The target is a bacterial protein annotated as a transcription regulator with a PadR N-terminal domain.

Target sequence: MSPQLKKGFLEYCILAVLKRGDSYGYQIIKDLAAVIAMPESTLYPILKRLEKQGKVTCHNELADGRNRKYYHLTATGQADVADFLQEQTEVERIYQFIREAMEHA

Starting nanobody, numbered sequentially along its chain: EVQLLESGGGLVQPGGSLRLSCAASGRTGLIYAIGWFRQAPGKGREFVATIKWRSGRTYYGDSVKGRFTISRDNSKNTAYLQMNSLRAEDTAVYYCAALIYVSVVLDEAEDYNYWGQGTQVTVSS

All structures and binding outcomes here were predicted by computer, and none was measured in an experiment.

The first variant was Ser103Trp, in the binder's CDR3 loop, where the serine's backbone hydrogen-bonded to the target's Tyr12. Predicted affinity decreased, and the starting design remained the parent, the design to which further mutations were added. The variant had no reliable binding pose. A backbone hydrogen bond holds a residue close to its partner, so there was probably too little room for tryptophan.

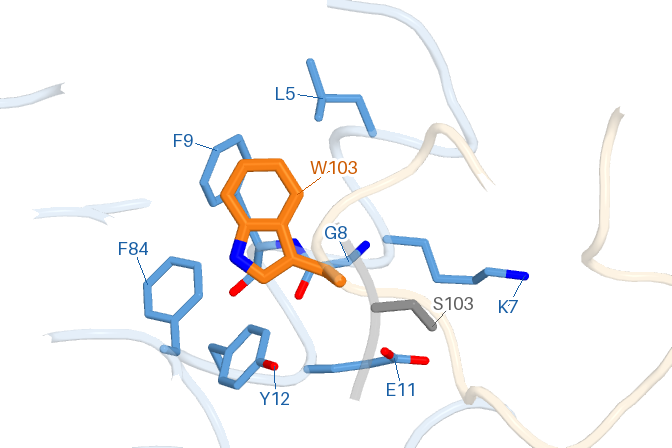
Ser103Trp laid onto the parent's pose near target Gly8, Glu11 and Tyr12, with the old side chain gray, the new one orange and target residues blue. Only one of the repeated predictions is pictured each time, with dashes for its possible hydrogen bonds; only those that persist from model to model count as bonds in the text.

Tyr32Leu changed a CDR1 residue that hydrogen-bonded to the target's Tyr12 and Glu87. This decreased predicted affinity, and the mutation was dropped. No dependable pose emerged. Leucine lacks both the hydroxyl and the flat ring of tyrosine, and this variant alone could not show which loss mattered.

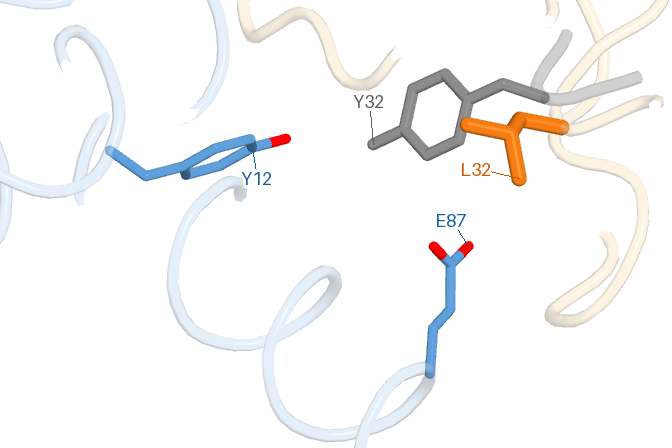
Tyr32Leu with target Tyr12 and Glu87.

Tyr32Trp + Arg54Met + Ser103Asp + Asp107Leu revisited both positions and added others. In CDR2, Arg54 had bonded to the backbone of target Glu87 and formed a salt bridge with Glu90, while Asp107 in CDR3 had hydrogen-bonded to target Gln53. Predicted affinity decreased, so the parent stayed. The pose was uncertain and no single mutation could be blamed, although an aspartate near the target's Glu11 might be repelled.

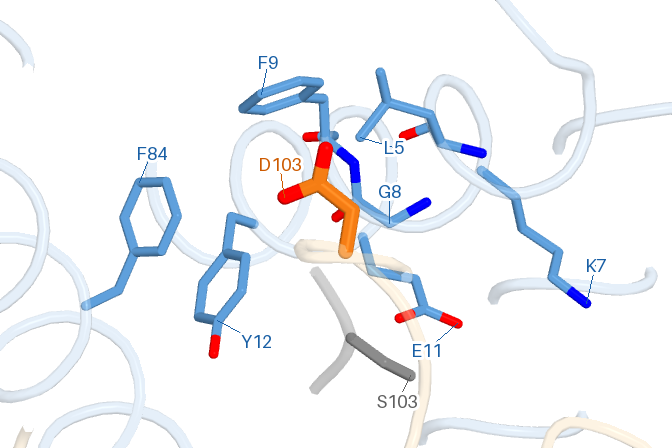
Ser103Asp laid onto the parent's pose near target Lys7, Glu11 and Tyr12.

Arg57His replaced a CDR2 arginine that rested against the target's Asp83. Predicted affinity was essentially unchanged, and the arginine was kept. Histidine maintained that contact and added a hydrogen bond to Asp83, but the binder's Tyr59 lost its bond to target Asp80. The gain and loss may have cancelled.

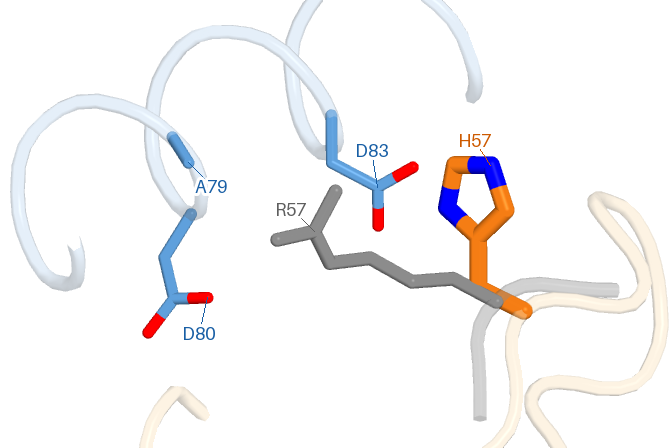
Arg57His with target Ala79, Asp80 and Asp83.

Tyr32Phe removed only the hydroxyl from the CDR1 tyrosine that bonded to target Tyr12 and Glu87. Predicted affinity increased, and this variant became the parent. Phenylalanine merely grazed those residues, and the binder's Lys52 also lost its hydrogen bond to Tyr12, so the contacts did not explain the gain. Set beside the leucine result, it suggested that the ring mattered, perhaps by supporting the loops, while the hydroxyl was dispensable.

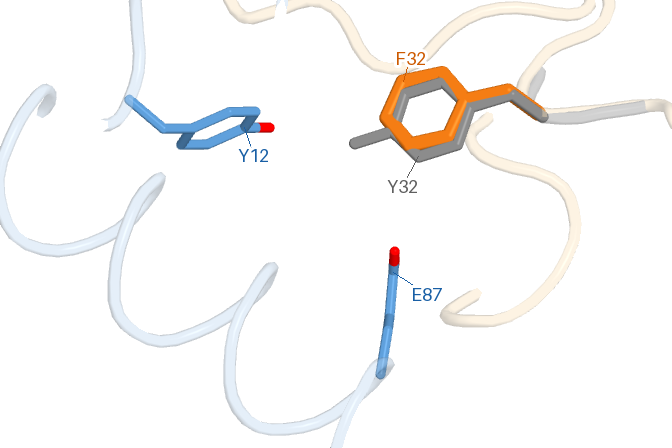
Tyr32Phe with target Tyr12 and Glu87.

Tyr101Arg + Ser103Thr + Glu108Gln + Asp111Tyr ran along CDR3. Tyr101 had lain against target Gln4 and Leu5, and Ser103 now bonded to Glu11 as well as Tyr12. Glu108 had formed a salt bridge with target Arg49, and Asp111 had paired with Lys7 and Arg49 while its backbone bonded to Gln4. Predicted affinity decreased sharply, and the set was discarded. No trustworthy pose was found. Removing acids and adding an arginine plausibly spoiled the match to this positive patch, though the individual effects were not separated.

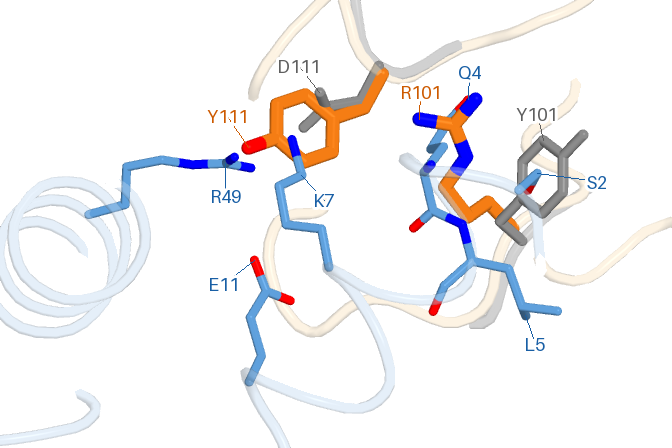
Asp111Tyr and Tyr101Arg laid onto the parent's pose near target Gln4, Leu5, Lys7 and Arg49.

Val105Ser altered a CDR3 valine that nestled against the target's helical residues Arg49 and Gln53. A large decrease in predicted affinity followed, leaving the parent in place. The complex could not be modelled with confidence. Arginine and glutamine have polar tips but hydrocarbon stems, and valine probably covered those stems in a way that a small, polar serine could not.

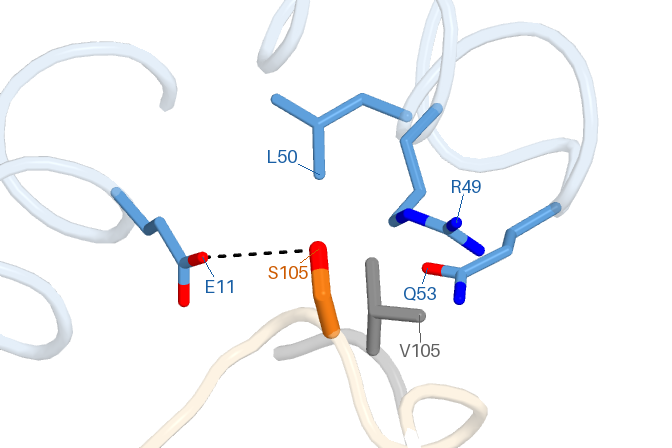
Val105Ser with target Glu11, Arg49, Leu50 and Gln53.

Ser103Thr was then tested alone, at the serine that hydrogen-bonded to target Glu11 and, through its backbone, Tyr12. Predicted affinity decreased and the serine stayed. Again the pose was unreliable. Threonine keeps the hydroxyl but adds a methyl branch next to the backbone, so even that much bulk appeared to be unwelcome.

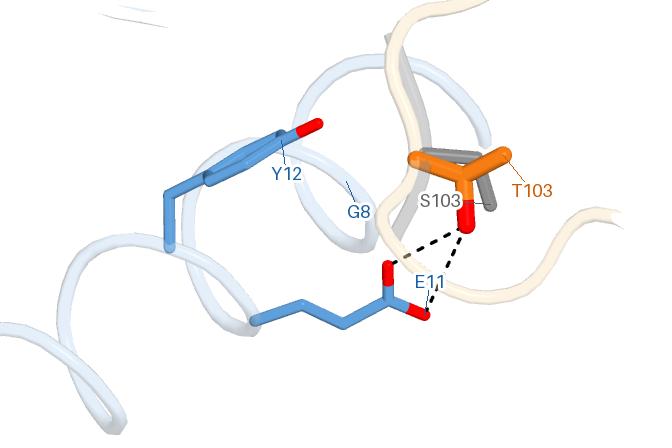
Ser103Thr with target Gly8, Glu11 and Tyr12.

Leu99Gly removed a side chain near the base of CDR3 that only brushed the target's Gln4. Predicted affinity increased, making this the new parent. Glycine made no lasting contact with the target, but the CDR2 contacts shifted. The binder's Lys52 traded its salt bridges with Asp83 and Glu87 for pairing with Asp80, Arg57 formed a salt bridge with Asp83, Ser55 settled against Asp83, and Arg54 let go of Glu90. The extra room or flexibility may have allowed the binder to seat differently on this acidic helix.

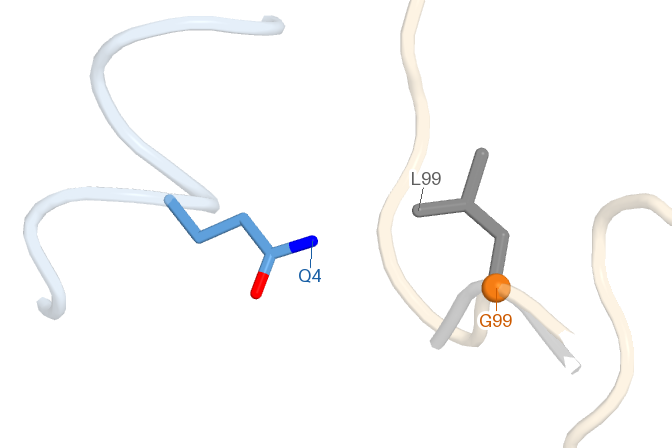
Leu99Gly with target Gln4.

Asp107Gly took away a CDR3 side chain that by now formed a salt bridge with target Arg49 and both touched and hydrogen-bonded to Gln53. Predicted affinity decreased steeply, and the aspartate was retained. Glycine hardly reached Gln53. The backbone of the binder's Val105 gained a bond to Arg49, but both Val105 and Ser103 lost their bonds to target Lys7. The aspartate probably supplied a complementary charge and helped hold the neighboring loop in position.

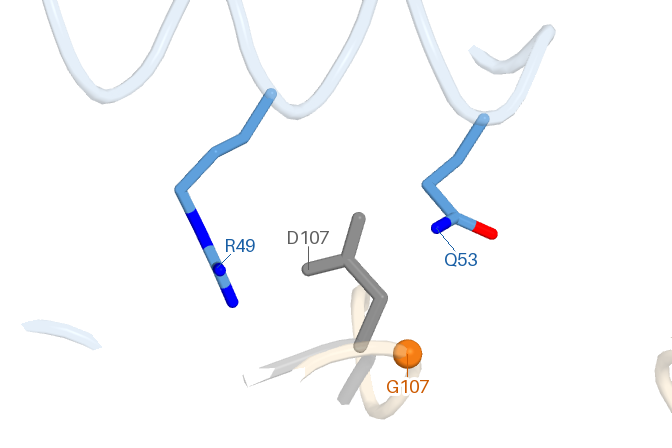
Asp107Gly with target Arg49 and Gln53.

Tyr59Leu changed a CDR2 residue that, in this parent, leaned on the target's Gln53. There was no appreciable change in predicted affinity, and the mutation was not carried forward. Leucine made the same contact, while the backbone of the binder's Val105 lost its bond to target Lys7. This position did not seem to need an aromatic ring.

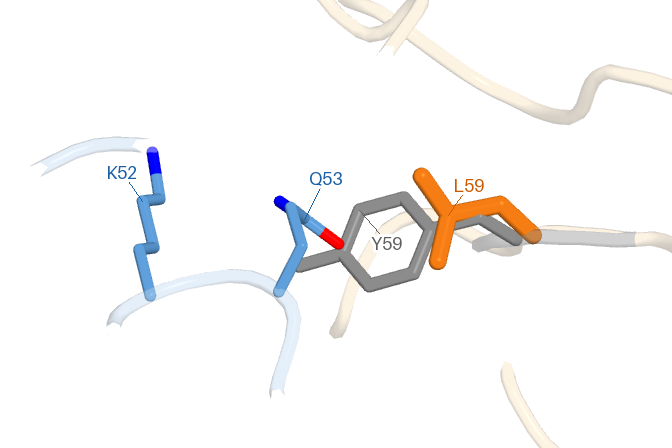
Tyr59Leu with the target's Lys52 and Gln53.

Ser103Ala removed the hydroxyl from a serine now hydrogen-bonded to target Lys7 and Glu11, with its backbone still bonded to Tyr12. Predicted affinity increased, and the variant took over as parent. Alanine kept only the backbone bond. The binder's Val102 gained contact with target Gly8, while Val105 lost its backbone bond to Lys7. Small size apparently mattered more here than side-chain hydrogen bonds, which must repay the cost of pulling polar groups out of water.

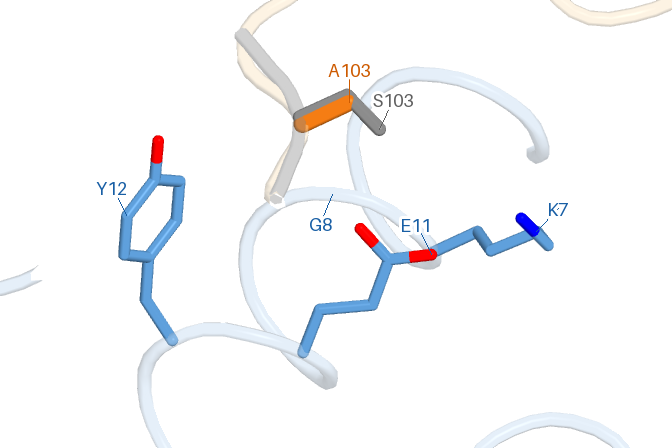
Ser103Ala with target Lys7, Gly8, Glu11 and Tyr12.

Arg54Tyr + Val102Ile + Val105Thr + Asn113Ser spanned CDR2 and CDR3. Arg54 had touched target Glu87, Val102 had lain on Gly8, Phe9 and Phe84, and Asn113 had hydrogen-bonded to Gln4. Val105 had contacted Arg49, Leu50 and Gln53, with a backbone bond to Glu11. The result was a large decrease in predicted affinity, and none of the mutations was kept.

Isoleucine reached further, to target Leu5 and Tyr12, and threonine added hydrogen bonds to Lys7, Glu11 and Arg49. However, tyrosine scarcely met Glu87, and both Ser113 and the backbone of the binder's Asp111 lost their hold on Gln4. The cause could not be isolated, but a polar residue at 105 had again accompanied a large loss, this time despite new bonds.

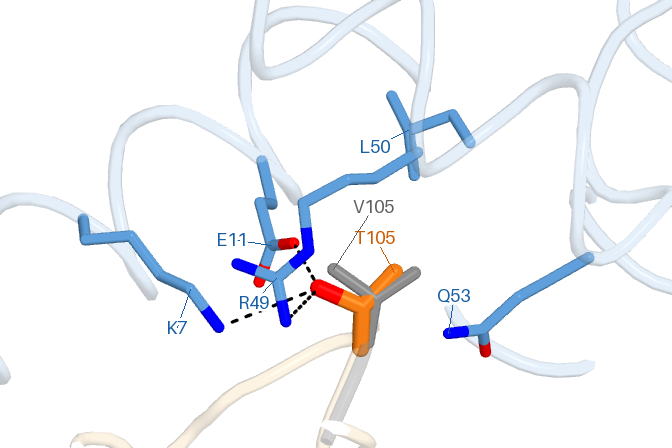
Val105Thr with target Lys7, Glu11, Arg49, Leu50 and Gln53.

Ala103Met put a long, flexible side chain on the residue whose backbone bonded to target Tyr12. Predicted affinity decreased, so alanine stayed. Methionine kept that bond and touched Gln4, Lys7 and Gly8, and the binder's Val105 regained its backbone bond to Lys7. But Val102 shifted from target Gly8 and Phe9 to Tyr12, and Asp111 lost its backbone bond to Gln4. Methionine seemed to fit only by displacing its neighbors, consistent with the tryptophan and threonine results.

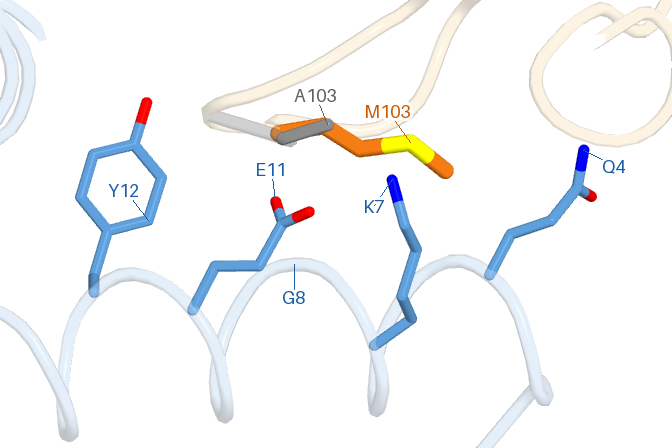
Ala103Met with target Gln4, Lys7, Gly8, Glu11 and Tyr12.

Lys52Leu + Arg54Lys + Val104Asn + Asp107Trp changed the binder residues paired with target Asp80 (Lys52), touching Glu87 (Arg54) and bonded to Arg49 and Gln53 (Asp107). Val104 had sat among target Glu11, Tyr12, Leu15, Leu50, Lys55 and Asp80, its backbone bonded to Glu11. Predicted affinity decreased greatly, and the parent was unchanged. No credible pose remained. Losing salt bridges and placing a polar amide in a partly hydrophobic pocket could each have contributed.

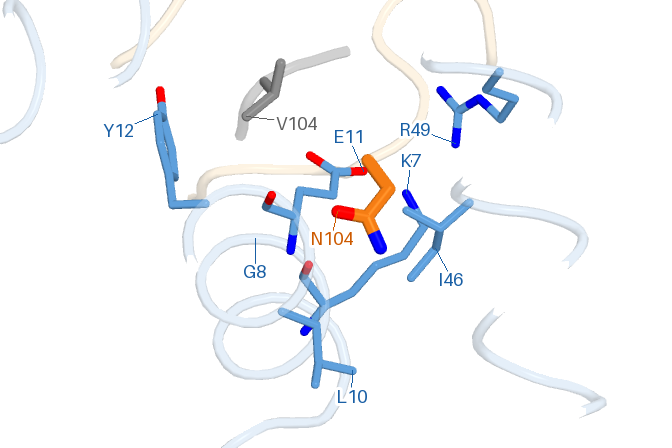
Val104Asn laid onto the parent's pose near target Glu11, Tyr12, Ile46 and Arg49.

Asp111Glu lengthened the CDR3 acid that paired with target Lys7 and Arg49 and bonded through its backbone to Gln4. Predicted affinity decreased, and the mutation was set aside. Glutamate preserved those interactions but brought its charge close to the target's Glu11. Elsewhere in the binder, Val102 lost contact with Gly8 and Val105 gained a backbone bond to Lys7. Repulsion from Glu11 was a likely cost of the longer reach.

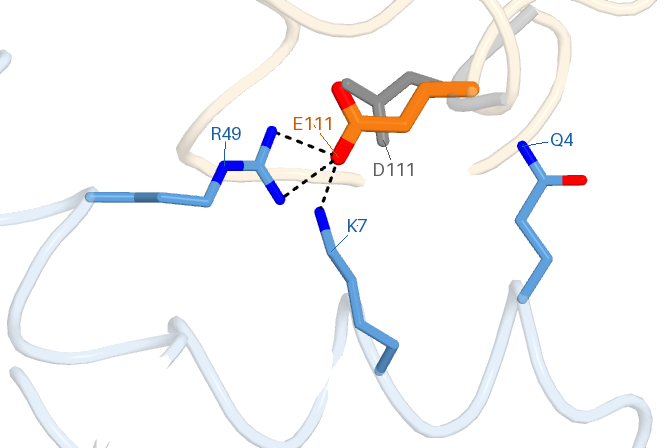
Asp111Glu with target Gln4, Lys7 and Arg49.

Gly29Asp + Leu30Ser + Val102Pro + Ala103Ser combined CDR1 positions that had no persistent target contact with CDR3 positions that did. Val102 had touched target Gly8, Phe9 and Phe84, and the backbone of Ala103 had bonded to Tyr12. Predicted affinity increased, and the whole set was adopted.

Asp29 and Ser30 stayed clear of the target, proline touched only Phe84, and Ser103 recovered its bonds to Lys7 and Glu11 while keeping the one to Tyr12. The backbone of the binder's Val105 switched from Glu11 to Lys7, and Glu110 replaced Asp111 in the backbone bond to Gln4. Proline may have stiffened the loop in a useful shape, but no mutation could be credited individually. In particular, the gain did not show that serine was preferable to alanine.

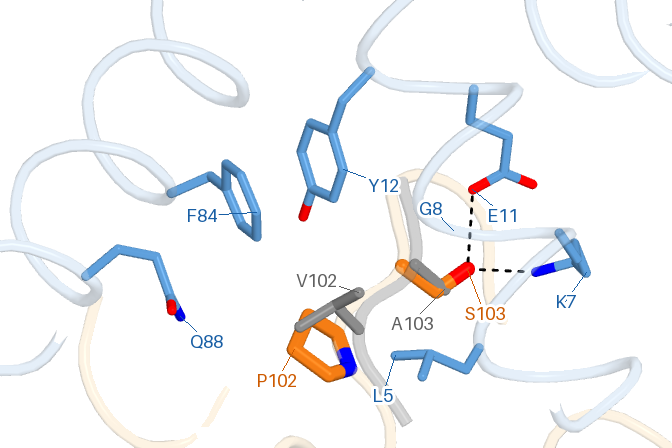
Val102Pro and Ala103Ser with target Lys7, Gly8, Glu11, Tyr12 and Phe84.

That variant was the best overall, with a confidently modelled interface and a large increase in predicted affinity over the start. It carried Gly29Asp + Leu30Ser + Tyr32Phe + Leu99Gly + Val102Pro, with position 103 back at serine.

Final sequence: EVQLLESGGGLVQPGGSLRLSCAASGRTDSIFAIGWFRQAPGKGREFVATIKWRSGRTYYGDSVKGRFTISRDNSKNTAYLQMNSLRAEDTAVYYCAAGIYPSVVLDEAEDYNYWGQGTQVTVSS

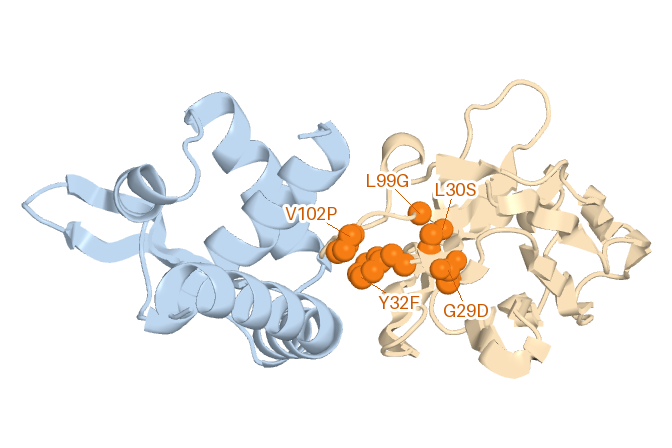
The whole final complex, with the target pale blue, the binder pale orange and side chains that differ from the start as orange spheres.

For this mostly helical site, the predictions favor a binder whose CDR3 carries the interface with compact side chains and backbone hydrogen bonds to target Lys7, Glu11 and Tyr12. Binder position 103 should be alanine or serine. The best design kept valine at 104, against target Tyr12, Leu15 and Leu50, and at 105, against Arg49, Leu50 and Gln53. Next to these, Pro102 touched target Phe84, and Tyr101 and Asn113 engaged Gln4.

Around that core, the predictions favor matched charges: the binder's Asp107, Glu108 and Asp111 facing target Arg49 and Lys7, and its Lys52 and Arg57 facing Asp80 and Asp83. Histidine at 57 and leucine at 59 were tolerated. Phenylalanine at 32 and glycine at 99 helped with little or no direct contact.

The predictions argue against anything larger than serine at 103, a polar side chain at 105, loss of the aspartate at 107, a longer acid at 111 and leucine in place of the ring at 32. Extra contacts alone were a poor guide to predicted affinity.